The target is the AMP-activated protein kinase glycogen-binding domain-containing protein from Sorangium.

Target sequence: MKRIKLKLHSDEYHLSAVGFLFEAPAPAADPEGVKPFSIRNTVFPEFDLEPGNYVFRFRIRNGSGKFQLFAFDPKTNQSTRAEYDTASGADGLTFRFTVAP

Starting nanobody, numbered sequentially along the chain: QVQLVESGGGLVQAGGSLRLSCAASGSVFSIDAMGWYRQAPGKQRELVAAITRDDFAYYADSVKGRFTISRDNAKNTVYLQMNSLKPGDTAVYYCNLVRRVRTKFEHYWGQGTQVTVSS

Backbone model:
Amino acid sequence: MKRIKLKLHSDEYHLSAVGFLFEAPAPAADPEGVKPFSIRNTVFPEFDLEPGNYVFRFRIRNGSGKFQLFAFDPKTNQSTRAEYDTASGADGLTFRFTVAP
Amino acid sequence: QVQLVESGGGLVQAGGSLRLSCAASGSVFSIDAMGWYRQAPGKQRELVAAITRDDFAYYADSVKGRFTISRDNAKNTVYLQMNSLKPGDTAVYYCNLVRRVRTKFEHYWGQGTQVTVSS
């Protein structure tokens, strides 16, 4: 298990991302591999994740335009970053990251 | 402690519809998502649909466009409207409730309700 921190950054203060985090390539048959999640601007939730490849499949709410998602390991300060520029209520978005051994 | 009670299963002809309900009771604070899994004989349990407290819904590809998940937060209840049913949808359907406790997730399960789709 690794402690991973997620962050959303947007100039749209109320913009949030809502969806499910799961280990790639597809939601596991084991229900514990599918995690409901929402990320709000300025809130940095942490997860205990096994090493592996992850997909956060999501939509945005309460805003539109540019935003960034980050996944980092606080111990190593290594991170994955993705940038988005989307319409309000956009669906079918993905954020992919890897948790190293 | 959380208890989940499913209802609405049964026997239906192909092309028909059923509506499943699942009510949560007990310590139902901090619900992050509710959803439906199914298991056919000899197969692994699979996610059918899930919905977050913020109304984000996820559907398995095999049911997209045919099934609709919805929730009533006041009643801590989730529904699955199943339309255009196929024999391949035959399974026991299990309600699932997920809540986040710090950095981990807790899962609770119902007893299951049988759905049988005849050709």

All structures and effects of mutations described here are inferred from computer predictions rather than measured.

## Step 1: position 32

Mutating the binder's aspartate 32 to tryptophan, in CDR1, is predicted to be strongly deleterious. The aspartate only grazes target Pro36, and with tryptophan no reliable binding arrangement emerges. The large indole may not fit here, though no contacts are available to confirm this. The starting design remains the template.

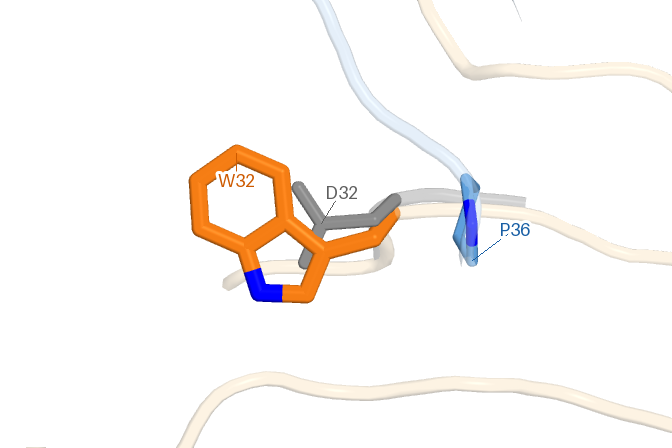
Aspartate 32 to tryptophan, overlaid on the earlier design's pose near Pro36, with the old side chain gray, the new one orange and the target blue. In every panel, a dashed line is a polar contact in that particular model; some don't hold up in repeat predictions, and the text doesn't count them.

## Step 2: position 107

With histidine 107 changed to arginine in CDR3, the modelled interaction gets stronger. Histidine rests against target Glu32, whereas arginine lies along Gly33 and hydrogen-bonds to the backbone of Glu32 and Val34. Its long reach and multiple donors probably suit the carbonyls of this loop. The binder's framework also gains contacts, including a backbone hydrogen bond from Leu47 to target Ala28. This variant becomes the template.

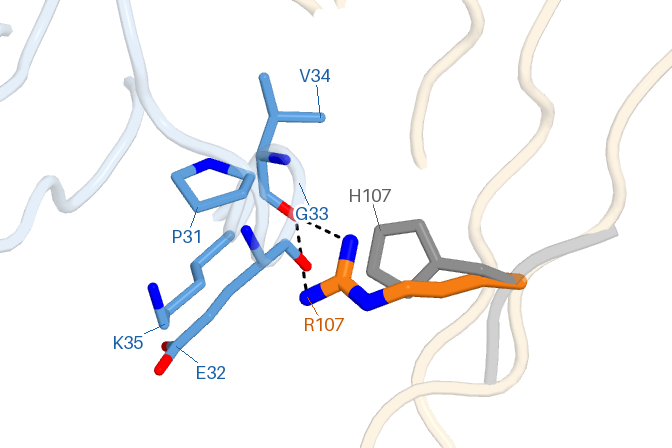
Histidine 107 to arginine, beside target residues Pro31 to Lys35.

## Step 3: position 33

Alanine 33 to proline, in CDR1, is predicted to diminish binding sharply. Alanine touches both Phe20 and Pro36 of the target, but proline keeps only Pro36, and binder Tyr37 loses its hydrogen bond to the target's Val34 backbone. Proline's rigid ring and missing amide hydrogen may disturb how this surface settles. Alanine stays.

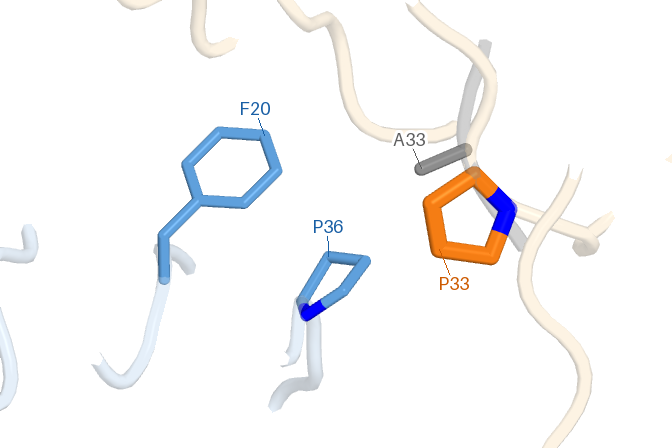
Alanine 33 to proline, with target Phe20 and Pro36.

## Step 4: position 58

Replacing tyrosine 58 with isoleucine in CDR2 is predicted to be beneficial. Tyrosine contacts target Phe20, Phe22 and Arg57; isoleucine trades Phe22 for Pro27. Binder Leu47 also shifts toward Pro27, giving up its bond to Ala28, and binder Asp54 gains a salt bridge to target Arg61. A compact hydrocarbon may let the loop sit more closely on this largely nonpolar patch. Isoleucine is carried forward.

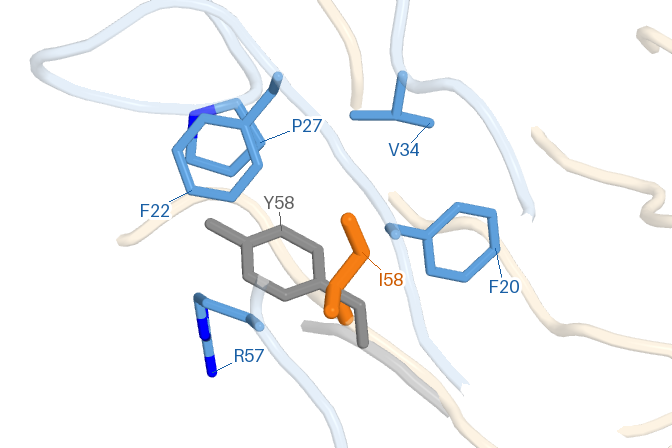
Tyrosine 58 to isoleucine, among target Phe20, Phe22, Pro27, Val34 and Arg57.

## Step 5: position 50

When alanine 50 in CDR2 becomes leucine, the modelled interaction gets much weaker. Leucine keeps alanine's contact with target Phe20 and adds Val34, but binder Leu47 loses its hold on Val34 and binder Tyr37 its hydrogen bond there. The extra bulk seems to displace a loop that is already well held. The template is unchanged.

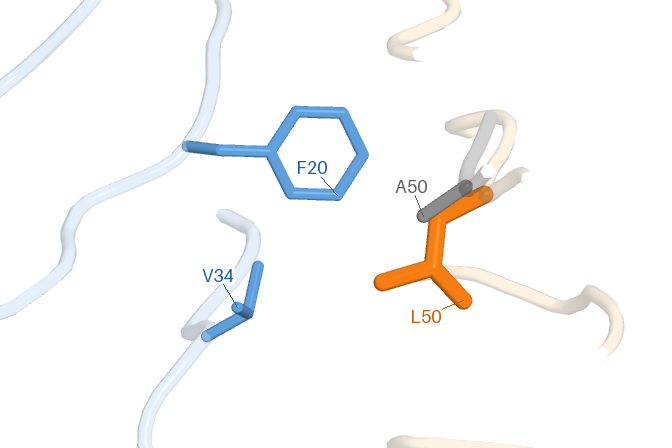
Alanine 50 to leucine, with target Phe20 and Val34.

## Step 6: position 102

Arginine 102 to glycine, in CDR3, is predicted to be neutral. Both residues have only marginal contact with target Glu46, so the arginine's charge apparently contributes little despite the nearby acid. Binder Arg100 loses contact with target Phe37 at no evident cost. The template keeps arginine.

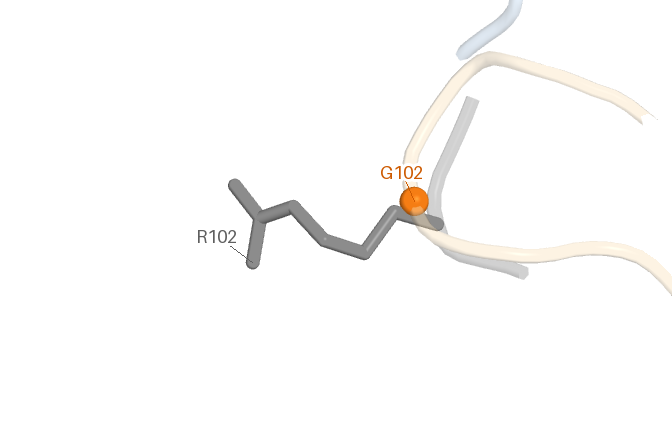
Arginine 102 to glycine, with no target residue near enough to draw.

## Step 7: position 58

Changing isoleucine 58 to phenylalanine is predicted to diminish binding. The ring retains target Phe20, Pro27 and Arg57 and adds Phe22, yet binder Leu47 loses Pro27 and binder Arg107 loses a hydrogen bond to the Gly33 backbone. As with tyrosine, an aromatic ring may be too bulky for its neighbours to sit at their best. Isoleucine stays.

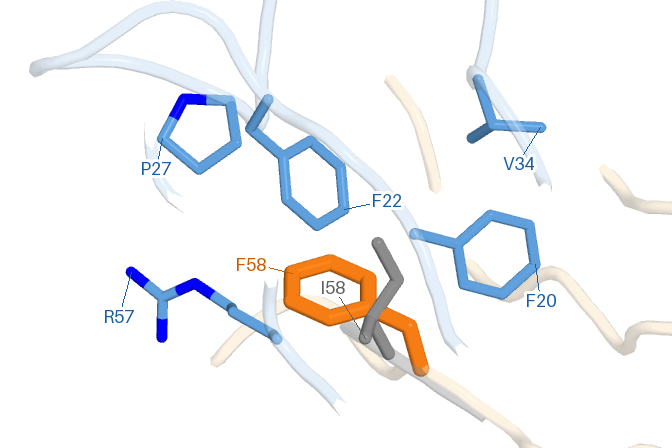
Isoleucine 58 to phenylalanine, among target Phe20, Phe22, Pro27, Val34 and Arg57.

## Step 8: position 100

Arginine 100 to serine, in CDR3, is predicted to be highly deleterious. Arginine lies against target Phe37 and Pro45 and hydrogen-bonds to the Glu46 backbone. Serine, presumably too short, makes no lasting contact, and binder Tyr37 also loses its bond to target Val34. The mutation is dropped.

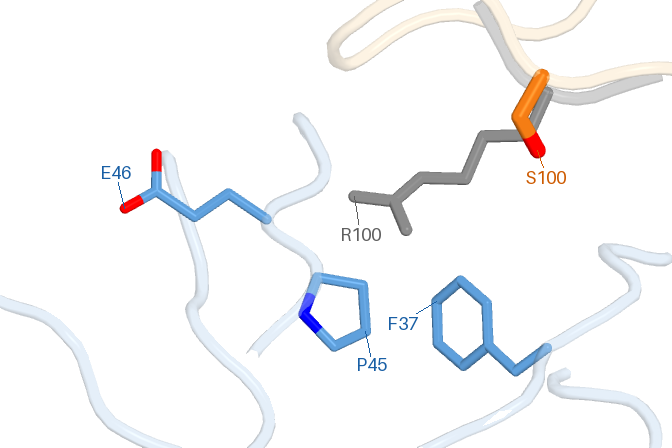
Arginine 100 to serine, near target Phe37, Pro45 and Glu46.

## Step 9: position 100

The modelled interaction gets far weaker with arginine 100 mutated to aspartate. Like serine, aspartate forms no stable contact in place of those with target Phe37, Pro45 and Glu46, and it brings a negative charge toward an acidic stretch. A new salt bridge between binder Arg107 and target Glu32 does not compensate. Arginine is retained.

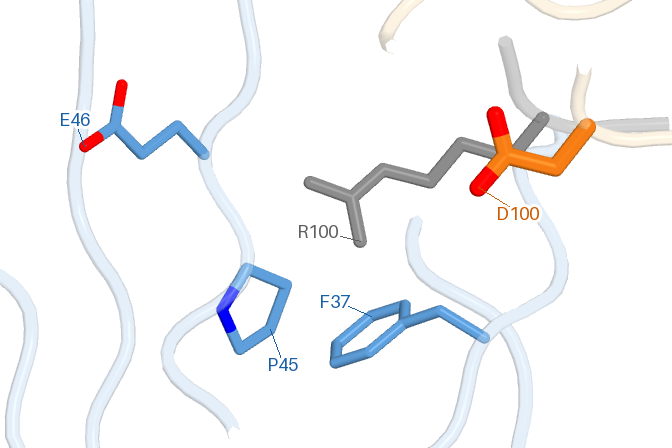
Arginine 100 to aspartate, near target Phe37, Pro45 and Glu46.

## Step 10: position 105

Phenylalanine 105 to tryptophan, in CDR3, is predicted to boost binding. Phenylalanine touches target Lys35, Pro36 and Phe37. Tryptophan keeps the first two, reaches Phe47 and Leu49 instead of Phe37, and hydrogen-bonds to the Pro36 backbone. The indole plausibly helps by offering both a broader nonpolar face and a donor. Binder Arg100 exchanges its earlier contacts for target Phe47, while binder Lys104 meets target Asp48. This variant is the new template.

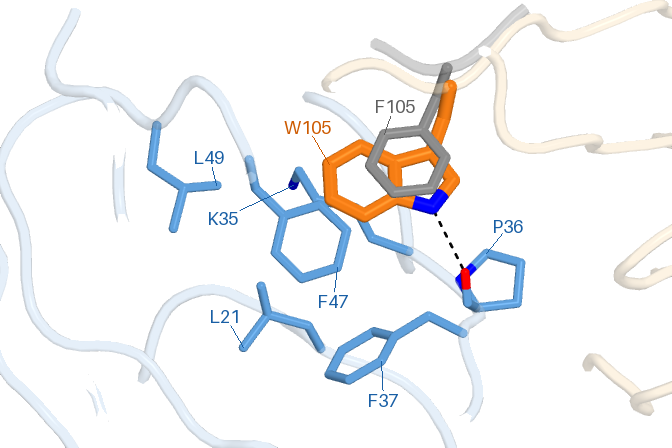
Phenylalanine 105 to tryptophan, among target Leu21, Lys35, Pro36, Phe37, Phe47 and Leu49.

## Step 11: position 100

Mutating arginine 100 to methionine is predicted to diminish binding greatly. Both side chains touch target Phe47, and the only contact lost is that of binder Lys104 with target Asp48, too little to explain so large an effect. Together with serine and aspartate, methionine suggests that length alone is insufficient and that positive charge near target Glu46 and Asp48 may matter. Arginine stays.

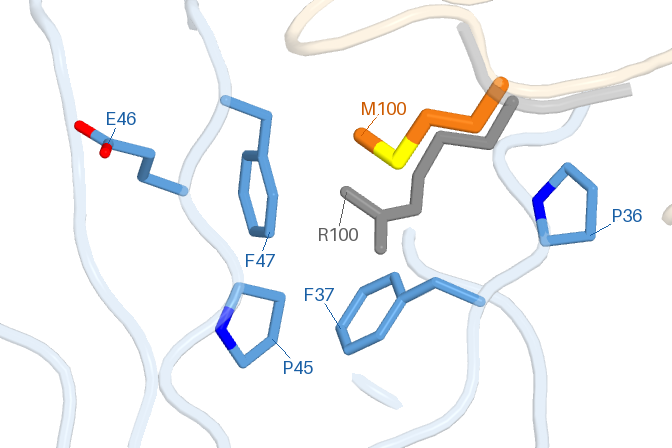
Arginine 100 to methionine, with target Pro36, Phe37, Pro45, Glu46 and Phe47.

## Step 12: position 58

With isoleucine 58 changed to threonine, the modelled interaction gets much weaker. In the current template, isoleucine spans target Phe20, Phe22, Pro27 and Arg57. Threonine reaches only Phe20, and binder Leu47 loses Pro27. Though similarly branched, threonine is probably too small and polar for this patch. The template keeps isoleucine.

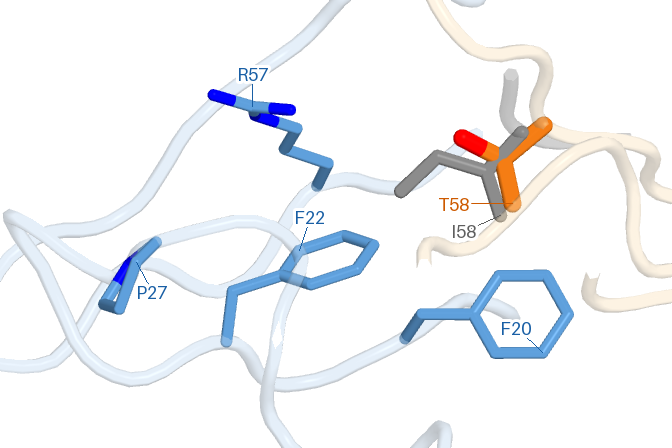
Isoleucine 58 to threonine, with target Phe20, Phe22, Pro27 and Arg57.

## Step 13: position 54

Aspartate 54 to tryptophan, in CDR2, is predicted to be deleterious. Aspartate touches target Val18 and forms a salt bridge with Arg61. Tryptophan still touches both, and adds Phe37, Ser38 and a backbone hydrogen bond to Arg59, but the charge pair is gone and binder Ile58 loses target Phe22 and Arg57. These losses appear to outweigh the added surface. Aspartate stays.

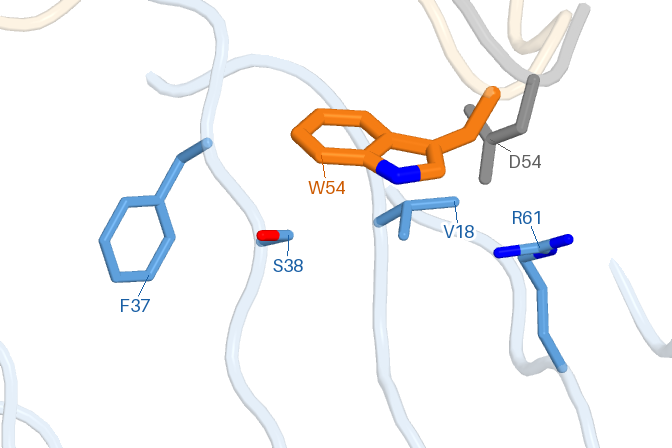
Aspartate 54 to tryptophan, with target Val18, Phe37, Ser38 and Arg61.

## Step 14: position 56

Phenylalanine 56 to tyrosine, in CDR2, leaves the modelled interaction about the same. Either ring lies across target Gly19, Phe20 and Arg57 to Arg59. Tyrosine adds Val18 and a hydrogen bond to Asp91, while binder Asp54 loses some contact with target Arg61. The new bond may merely replace bonds to water. The template keeps phenylalanine.

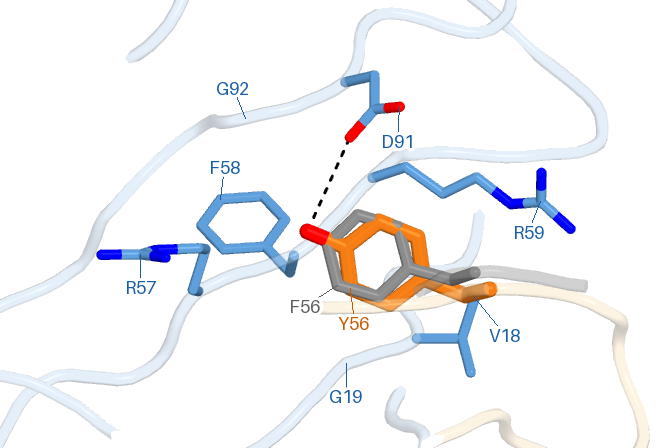
Phenylalanine 56 to tyrosine, among target Val18, Gly19, Arg57 to Arg59, Asp91 and Gly92.

## Step 15: position 102

Exchanging arginine 102 for lysine is predicted to be neutral. Lysine, like arginine, only brushes target Glu46, and nothing else shifts. This agrees with the glycine result in suggesting that the side chain matters little. The template is unchanged.

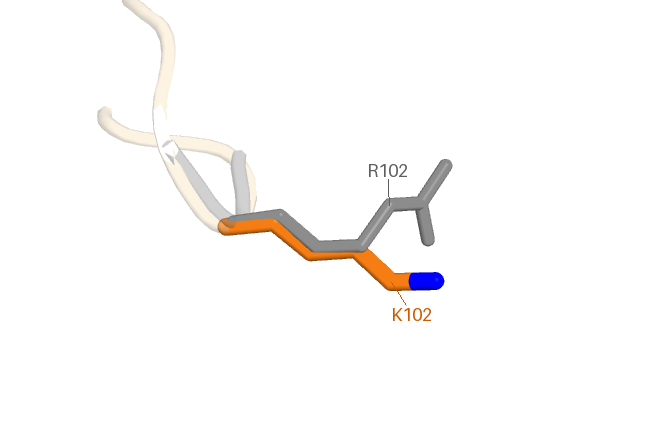
Arginine 102 to lysine, with no target residue close enough to show.

## Step 16: position 107

Reverting arginine 107 to histidine is predicted to diminish binding. Arginine here hydrogen-bonds to the backbone of target Glu32, Gly33 and Val34, whereas histidine merely skims the loop. Binder Leu47 also loses target Val34, and binder Ile58 loses Phe22. Arginine's advantage thus persists alongside the later mutations, and it is retained.

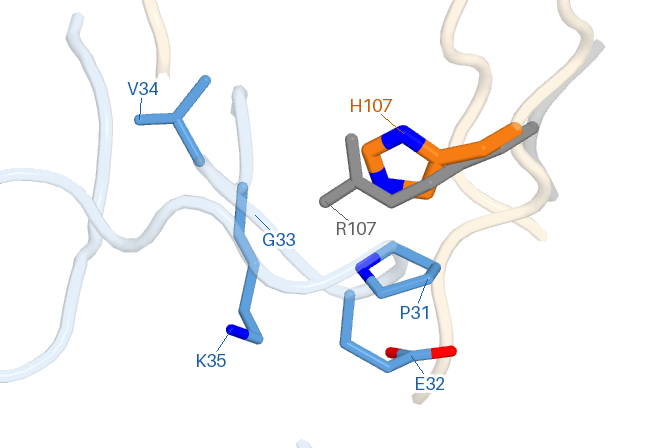
Arginine 107 to histidine, beside target residues Pro31 to Lys35.

## Step 17: position 59

Tyrosine 59 to phenylalanine, in CDR2, makes no appreciable difference to predicted binding. Both rings sit at the margin of target Pro27 and Arg57, so the hydroxyl seems to play no part in recognition. The template keeps tyrosine.

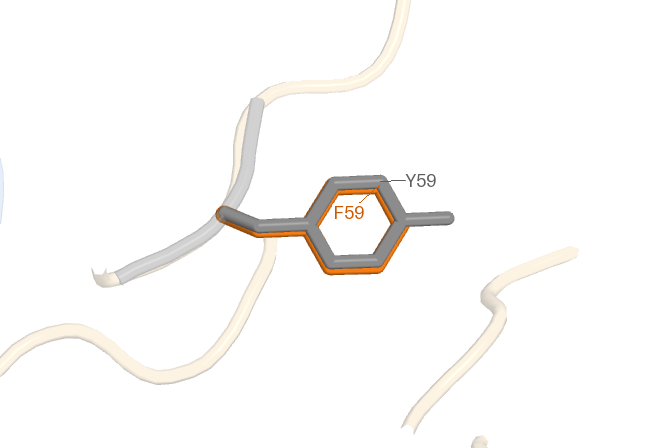
Tyrosine 59 to phenylalanine, with no target residue within drawing range.

## The resulting design

The best design is the template from step 10, which combines histidine 107 to arginine, tyrosine 58 to isoleucine and phenylalanine 105 to tryptophan. It is predicted to bind far more strongly than the starting nanobody, and its interface is modelled with confidence.

Final sequence: QVQLVESGGGLVQAGGSLRLSCAASGSVFSIDAMGWYRQAPGKQRELVAAITRDDFAIYADSVKGRFTISRDNAKNTVYLQMNSLKPGDTAVYYCNLVRRVRTKWERYWGQGTQVTVSS

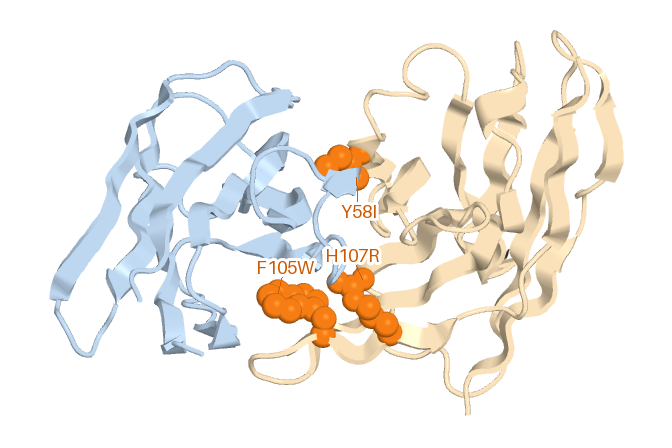
The final complex, with the target pale blue, the binder pale orange and side chains that differ from the start as orange spheres.

## What the target wants

Around target Phe20, the predictions favor a close nonpolar fit: small residues at binder positions 33 and 50, a medium aliphatic one at 58, and phenylalanine or tyrosine at 56. At the edge of this patch, they prefer aspartate at 54, paired with target Arg61.

In CDR3, they favor tryptophan at 105, covering target Pro36, Phe47 and Leu49, and arginine at both 100 and 107, the first beside target Phe47 and the second bonding to the backbone from Glu32 to Val34. The binder's Tyr37 and Leu47 also hold that loop, and its Thr103 hydrogen-bonds to target Asp48, though none of these three was varied. Binder positions 59 and 102 tolerate the changes tried.

The predictions disfavor added bulk at binder positions 32, 50 and 54, proline at 33, an aromatic or small polar residue at 58, and loss of arginine at 100 or 107. An added contact is a poor guide by itself, since several mutations that touch more of the target loosen their neighbours' hold and weaken the modelled interaction.